Student: What surface does the binder cover on this target, the CHHC U11-48K-type domain-containing protein from Nyssorhynchus?

Tutor: One face of a helix, plus neighboring strands and loops. The structures and binding outcomes here are all computed, not measured.

Student: The target's sequence is: MTGELVQCPFNPSHAVKRIRFPIHITKCRQNHPHVDLVPCPYNAMHWIPQRQLADHLANCRDNFELAASDS

The starting minibinder, our first lead, is: SEEEELERLQKMILIRMIVQVGPMLDEKDKEEAVDAFAQLAKELGLDAAEVAEDMLKNGVKNPGEKEILKRVIEKYKS

Structure prediction before any mutation:
């Protein structure tokens, strides 16, 4: 209706509109301080465990596009 | 430390995302976006109004994104 609902990675009971995701996450992550998920700097819909971020960045399709954009 | 630098990057990414979705939000969600922006700036040890002013100066051109930043400044100016 007003957009696709996505499930919050911090709380599976939370379904939020896609455009509200960053607002929701800012508040929700404070309630789960031990959950180790971080957003990908190249694609805001990619939430990855912090210790896996380096591997994700090496394989992220959006990173390849940025790396090819030289000068 | 690397952990502290990563946490700062995460919060800066969230700030950018909040501003980017701002034009698509209704009024209630815009108010929440303004508060979320300020919460993240506070966690970084920064003045929310100063961060928003810097973003207005240095790159944001979309009128809807500017609106979010202006609301942050108005509400959280010290």
């Amino acid at each position: 209706m007003t957009g696709e609902l996505v499930q919050c990675p911090f709380n599976p009971s939370h379904a939020v509109k896609r455009i509200r995701f960053p607002i929701h996450i800012t508040k929700c992550r404070q309630n789960h301080p031990h959950v180790d998920l971080v957003p990908c700097p190249y694609n805001a819909m990619h939430w990855i465990p912090q210790r896996q971020l380096a591997d994700h960045l090496a394989n992220c399709r959006d990173n390849f596009e940025l790396a090819a954009s030289d000068s | 430390s690397e952990e502290e630098e990563l946490e700062r990057l995460q919060k800066m990414i969230l700030i950018r995302m909040i501003v980017q979705v701002g034009p698509m939000l209704d009024e209630k969600d815009k108010e929440e976006a303004v508060d979320a922006f300020a919460q993240l700036a506070k966690e970084l040890g920064l003045d929310a109004a100063e961060v928003a002013e810097d973003m207005l100066k240095n790159g944001v051109k979309n009128p809807g994104e500017k609106e979010i930043l202006k609301r942050v400044i108005e509400k959280y100016k010290s």

The first step edits the binder with L25→I and E43→Q. Is that predicted to help, hinder, or neither?

Tutor: To hinder. Loop residue 25 leaves target I23 and only grazes I19, while position 43, in helix 2, loses its salt bridge to target R29 and hydrogen bond to Q30. The pose shifts, and either edit could be responsible.

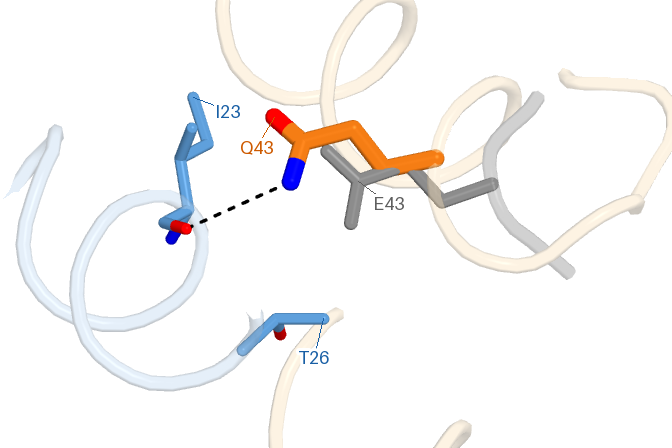
E43→Q near target I23 and T26, with the old binder laid onto the new pose (old side chain gray, new orange, target residues blue). Dashes in these pictures mark polar contacts in a single prediction; the discussion ignores those that don't recur across predictions.

Student: Which way do I13→V, L14→A, E32→Y and A33→D move predicted binding?

Tutor: Sharply downward, leaving no reliable pose. In the current lead, helix 1's I13 touches target P39 and P41, and L14 touches R29 and W47. Helix 2's E32 pairs with target R20, and A33 meets I23, probably a poor neighbor for aspartate.

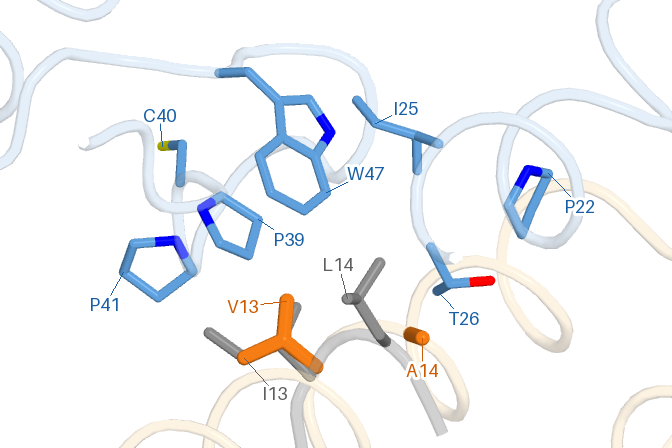
L14→A and I13→V, with target P22, P39, P41 and W47.

Student: What is the expected net effect of D29→R, E32→R, A33→M and L40→A?

Tutor: A large loss, with no dependable pose. Binder D29 and E32 both form salt bridges with target R20, which arginines would presumably repel. The edits also disturb side chains resting on target I23 and T26.

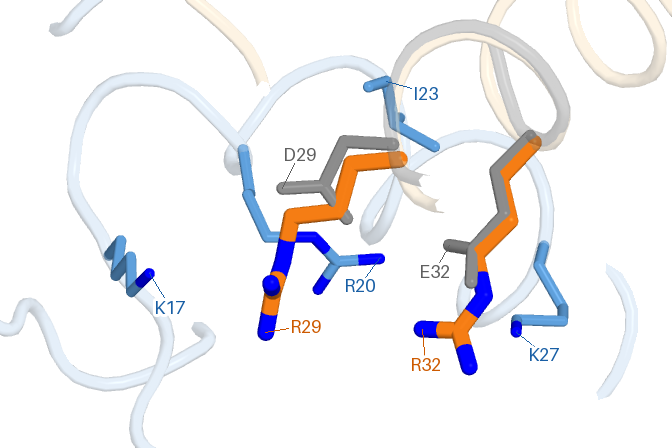
E32→R and D29→R, laid onto the earlier pose, with target R20, I23 and K27.

Student: Your verdict on L6→Y with L14→M?

Tutor: Neither help nor hindrance, as modelled. Position 6, early in helix 1, trades target Q50 for L53. Flexible M14 keeps target R29 and W47 and adds I25 and T26, without evident benefit.

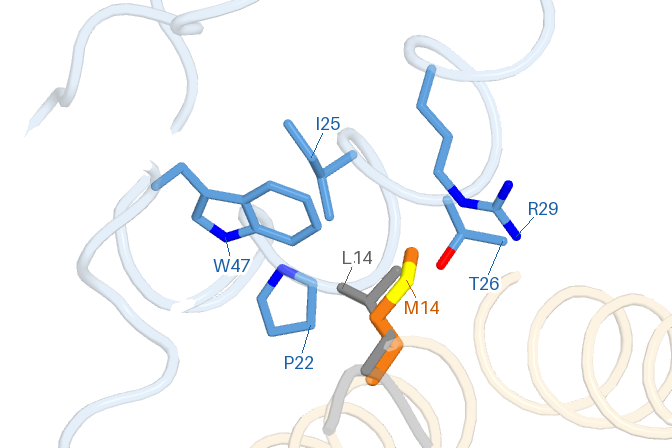
L14→M, with target I25, T26, R29 and W47.

Student: Where do L14→D, M24→S, A36→Q and E43→D send binding?

Tutor: Far downward in the prediction, and no convincing pose emerges. Aspartate puts charge where leucine meets target W47, serine shortens the side chain on I19, and glutamine may crowd T26. A shorter acid might also miss target R29. No single culprit stands out.

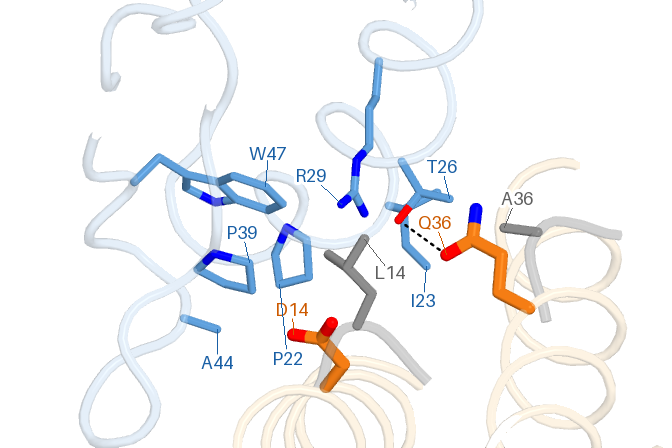
L14→D and A36→Q, with target T26, R29 and W47.

Student: What is the net result of L6→K and L14→V?

Tutor: No real predicted effect. K6 adds a hydrogen bond to target Q50, while the smaller V14 keeps W47 but loses R29. Both positions seem to allow some variety, and the starting design remains the current lead.

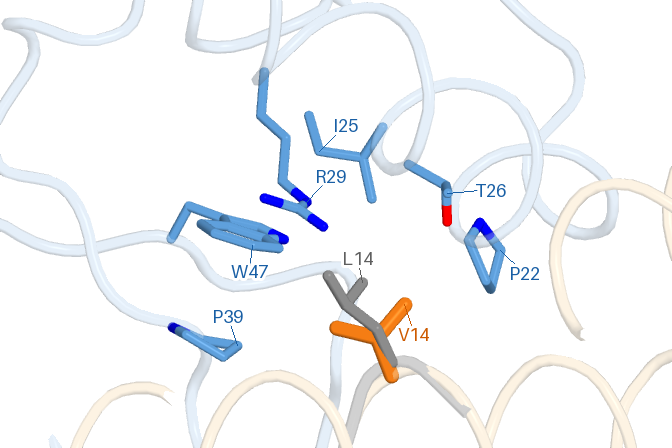
L14→V, with target R29 and W47.

Student: Do L14→I, L25→E, A33→G and E43→H help or hinder?

Tutor: They are expected to hinder badly, and the pose becomes uncertain. Isoleucine is a mild swap beside target W47. The others put charge by target I19 and I23, remove a methyl group from I23, and take away R29's acidic partner, so they seem likelier causes.

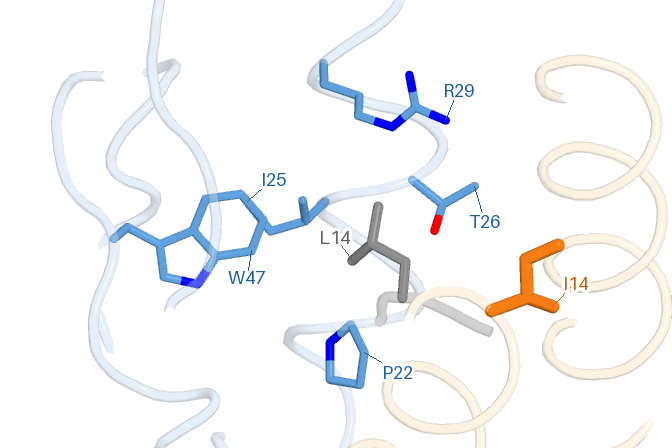
L14→I, laid onto the earlier pose, with target R29 and W47.

Student: In what direction do L9→A, I13→A, M24→E and Q39→I move binding?

Tutor: Strongly upward, by prediction, making this the current lead. A9, previously without steady contact, brushes target P41, and A13 keeps P41 but releases P39. E24 stays on target I19, and I39 moves from Q30 to T26.

Binder Q10 gains P41 and a hydrogen bond to the target's P39 backbone, and L14 exchanges R29 for P22, though E43 loses its bond to Q30. Perhaps the alanines let helix 1 settle closer, but no edit earns the credit alone.

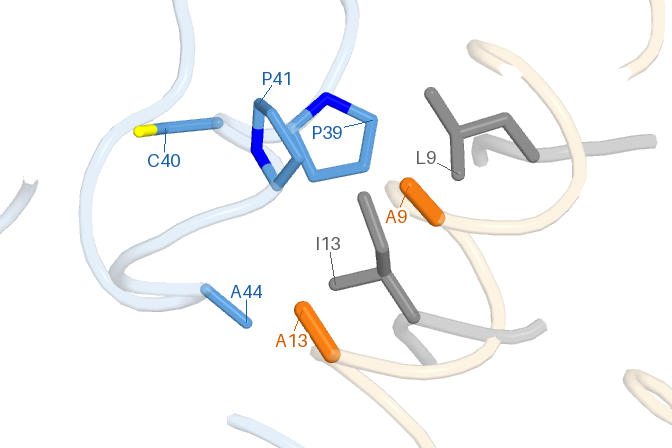
I13→A and L9→A, with target P39, C40, P41 and A44.

Student: What do Q10→T and M17→V do on balance?

Tutor: They bring a large predicted loss. T10 still touches target P39 but loses the backbone hydrogen bond and P41. V17, also in helix 1, keeps target P22 and A44 but loses M45. These short, branched side chains probably lack the reach.

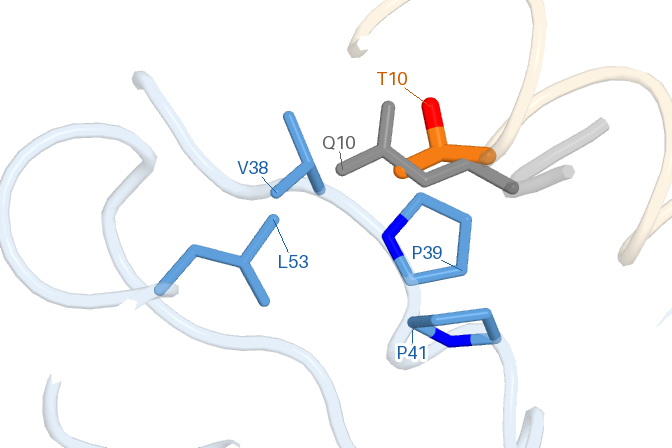
Q10→T, with target V38, P39 and P41.

Student: And your verdict on E7→K with S78→N?

Tutor: Neither better nor worse, computationally. Position 7 in helix 1 and position 78 at the tail have no steady target contact before or after.

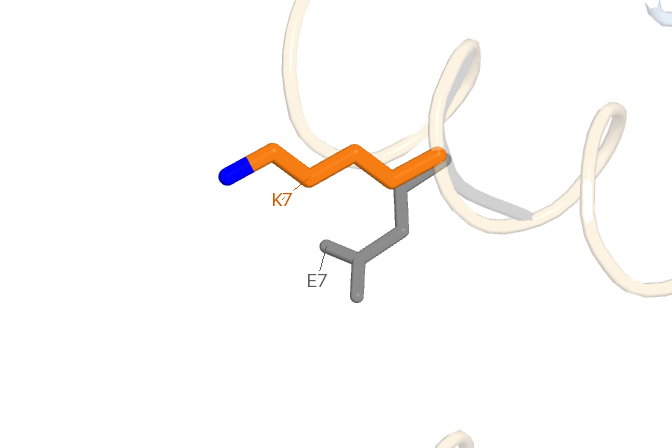
E7→K, with no target residue near enough to draw.

Student: Which way does binding go with L6→Q and L40→F?

Tutor: Downward, in the model. Position 6 keeps target L53 but leaves P41. F40 adds target R29 to its T26 contact, yet binder K11 comes near the like-charged R29, and Q10 loses its backbone hydrogen bond. The larger ring may be nudging the binder out of place.

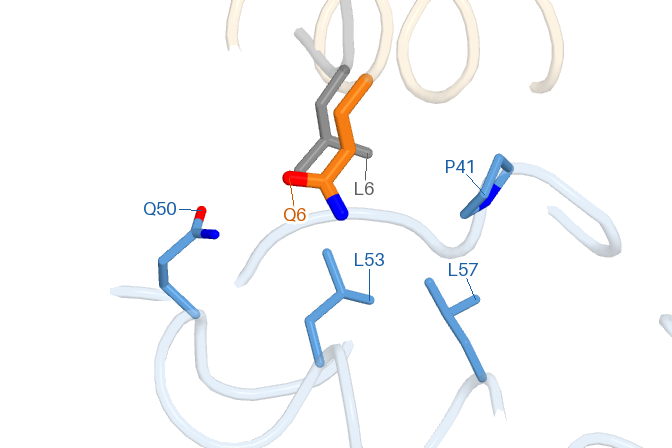
L6→Q, with target P41, Q50 and L53.

Student: What is the net effect of M17→F and V21→L?

Tutor: A predicted loss. F17 trades target M45 for C40, P41 and N43, and L21 adds I23 to I19 and P22. But binder Q10 loses its hydrogen bond and P41, and L14 leaves P22. Extra bulk may prop helix 1 away despite the new contacts.

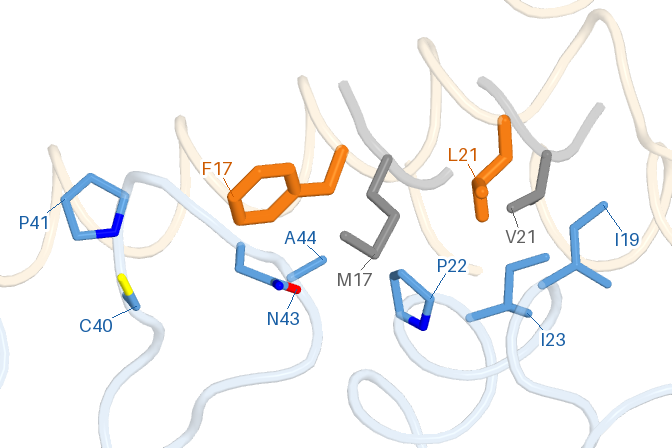
M17→F and V21→L, with target I19, P22, P41 and A44.

Student: Are R8→L, Q10→E, A13→I and V21→T a help or a hindrance?

Tutor: A major hindrance, as computed. Position 8 stays out of contact, I13 regains target P39, and T21 loses P22. E10 loses P41 and the bond to P39's backbone, plausibly because glutamate lacks glutamine's amide hydrogen donor.

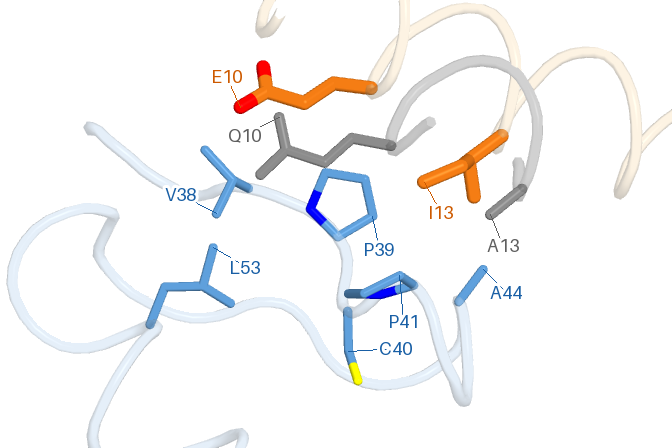
Q10→E and A13→I, with target V38, P39 and P41.

Student: Where do R16→Q and E24→Y take binding?

Tutor: Steeply downward, the prediction says. Position 16 loses only a glancing touch on target P41, Y24 stays on I19, and binder L14 leaves target I25. These small changes don't explain so large a drop.

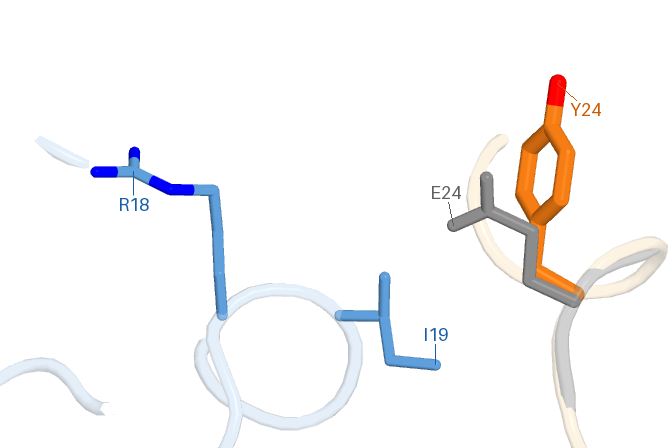
E24→Y, with target R18 and I19.

Student: What is the overall effect of I18→M and L25→Y?

Tutor: Essentially none is predicted. M18 adds target I23 to P22, and Y25 keeps I19 and I23 while hydrogen bonding to I19's backbone. Binder E32 gains a salt bridge to target K27, but V21 leaves P22 and E24 leaves I19, perhaps cancelling the gains.

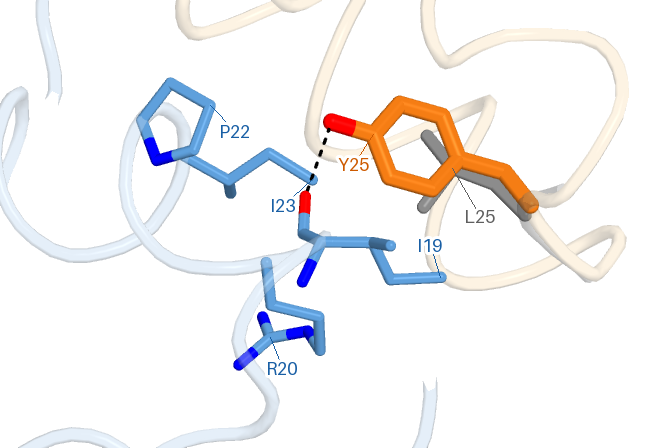
L25→Y, with target I19 and I23.

Student: How do you judge L6→Y, A9→V, D29→Y and E32→F?

Tutor: A severe predicted hindrance, with no trustworthy pose. Bulk grows near target P41, and aromatic rings replace both acids paired with R20. Since Y6 is tolerated earlier, I suspect the lost salt bridges, though V9 may contribute.

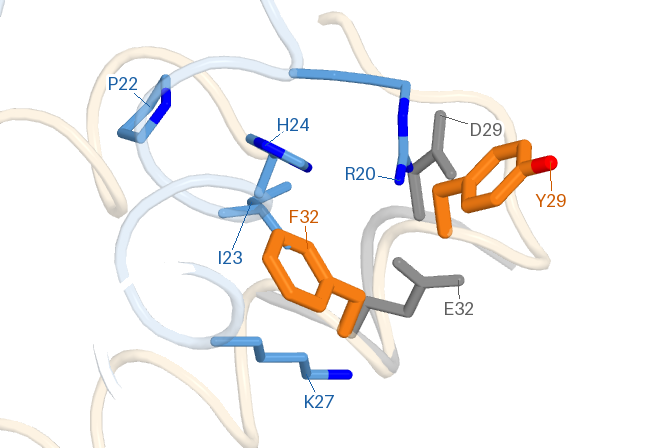
E32→F and D29→Y, laid onto the earlier pose, with target R20, I23 and K27.

Student: In what direction do K11→Y and V21→A move binding?

Tutor: Upward, as predicted, so this becomes the current lead. Y11 grazes target R29, where lysine has no steady contact, and A21 keeps I19 but releases P22. Removing positive charge near R29 may help, as may a smaller residue at 21, but their effects aren't separated.

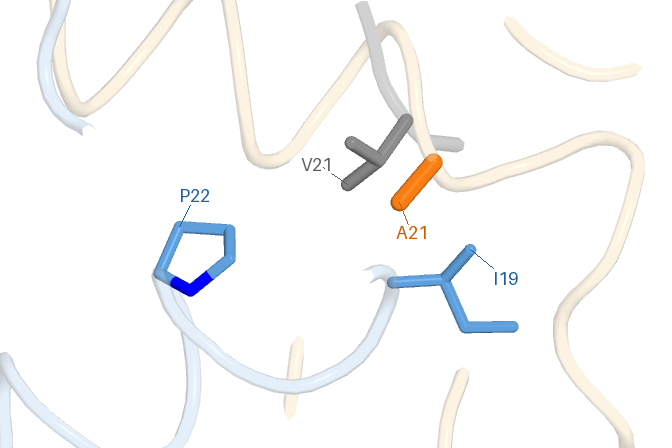
V21→A, with target I19 and P22.

Student: Which design is best overall?

Tutor: That one, with a confident modelled interface and far better predicted binding than the start. It carries L9→A, K11→Y, I13→A, V21→A, M24→E and Q39→I.

Its sequence is: SEEEELERAQYMALIRMIVQAGPELDEKDKEEAVDAFAILAKELGLDAAEVAEDMLKNGVKNPGEKEILKRVIEKYKS

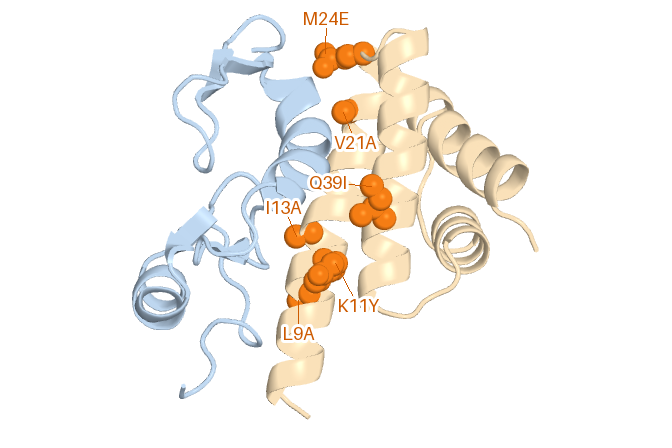
The final complex, with the target pale blue, the binder pale orange and the changed side chains as orange spheres.

Student: So what does this target want from a binder?

Tutor: The predictions favor a close, largely nonpolar fit with acids at its edge. On helix 1, they favor glutamine at 10 for the target's P39 backbone, alanines at 9 and 13 by P41, and alanine at 21 by I19. Hydrophobic L14, M17 and I18 cover target P22, with L14 also on W47 and M17 on A44 and M45.

Binder L25, A33, A36, I39 and L40 supply nonpolar cover along target I19, I23 and T26. D29 and E32 pair with target R20, and E43 with R29.

The predictions argue against removing those acids, replacing Q10, putting charge at 14, 25 or 33, or enlarging 17 and 21 together. Every step combines edits, so these preferences remain inferences.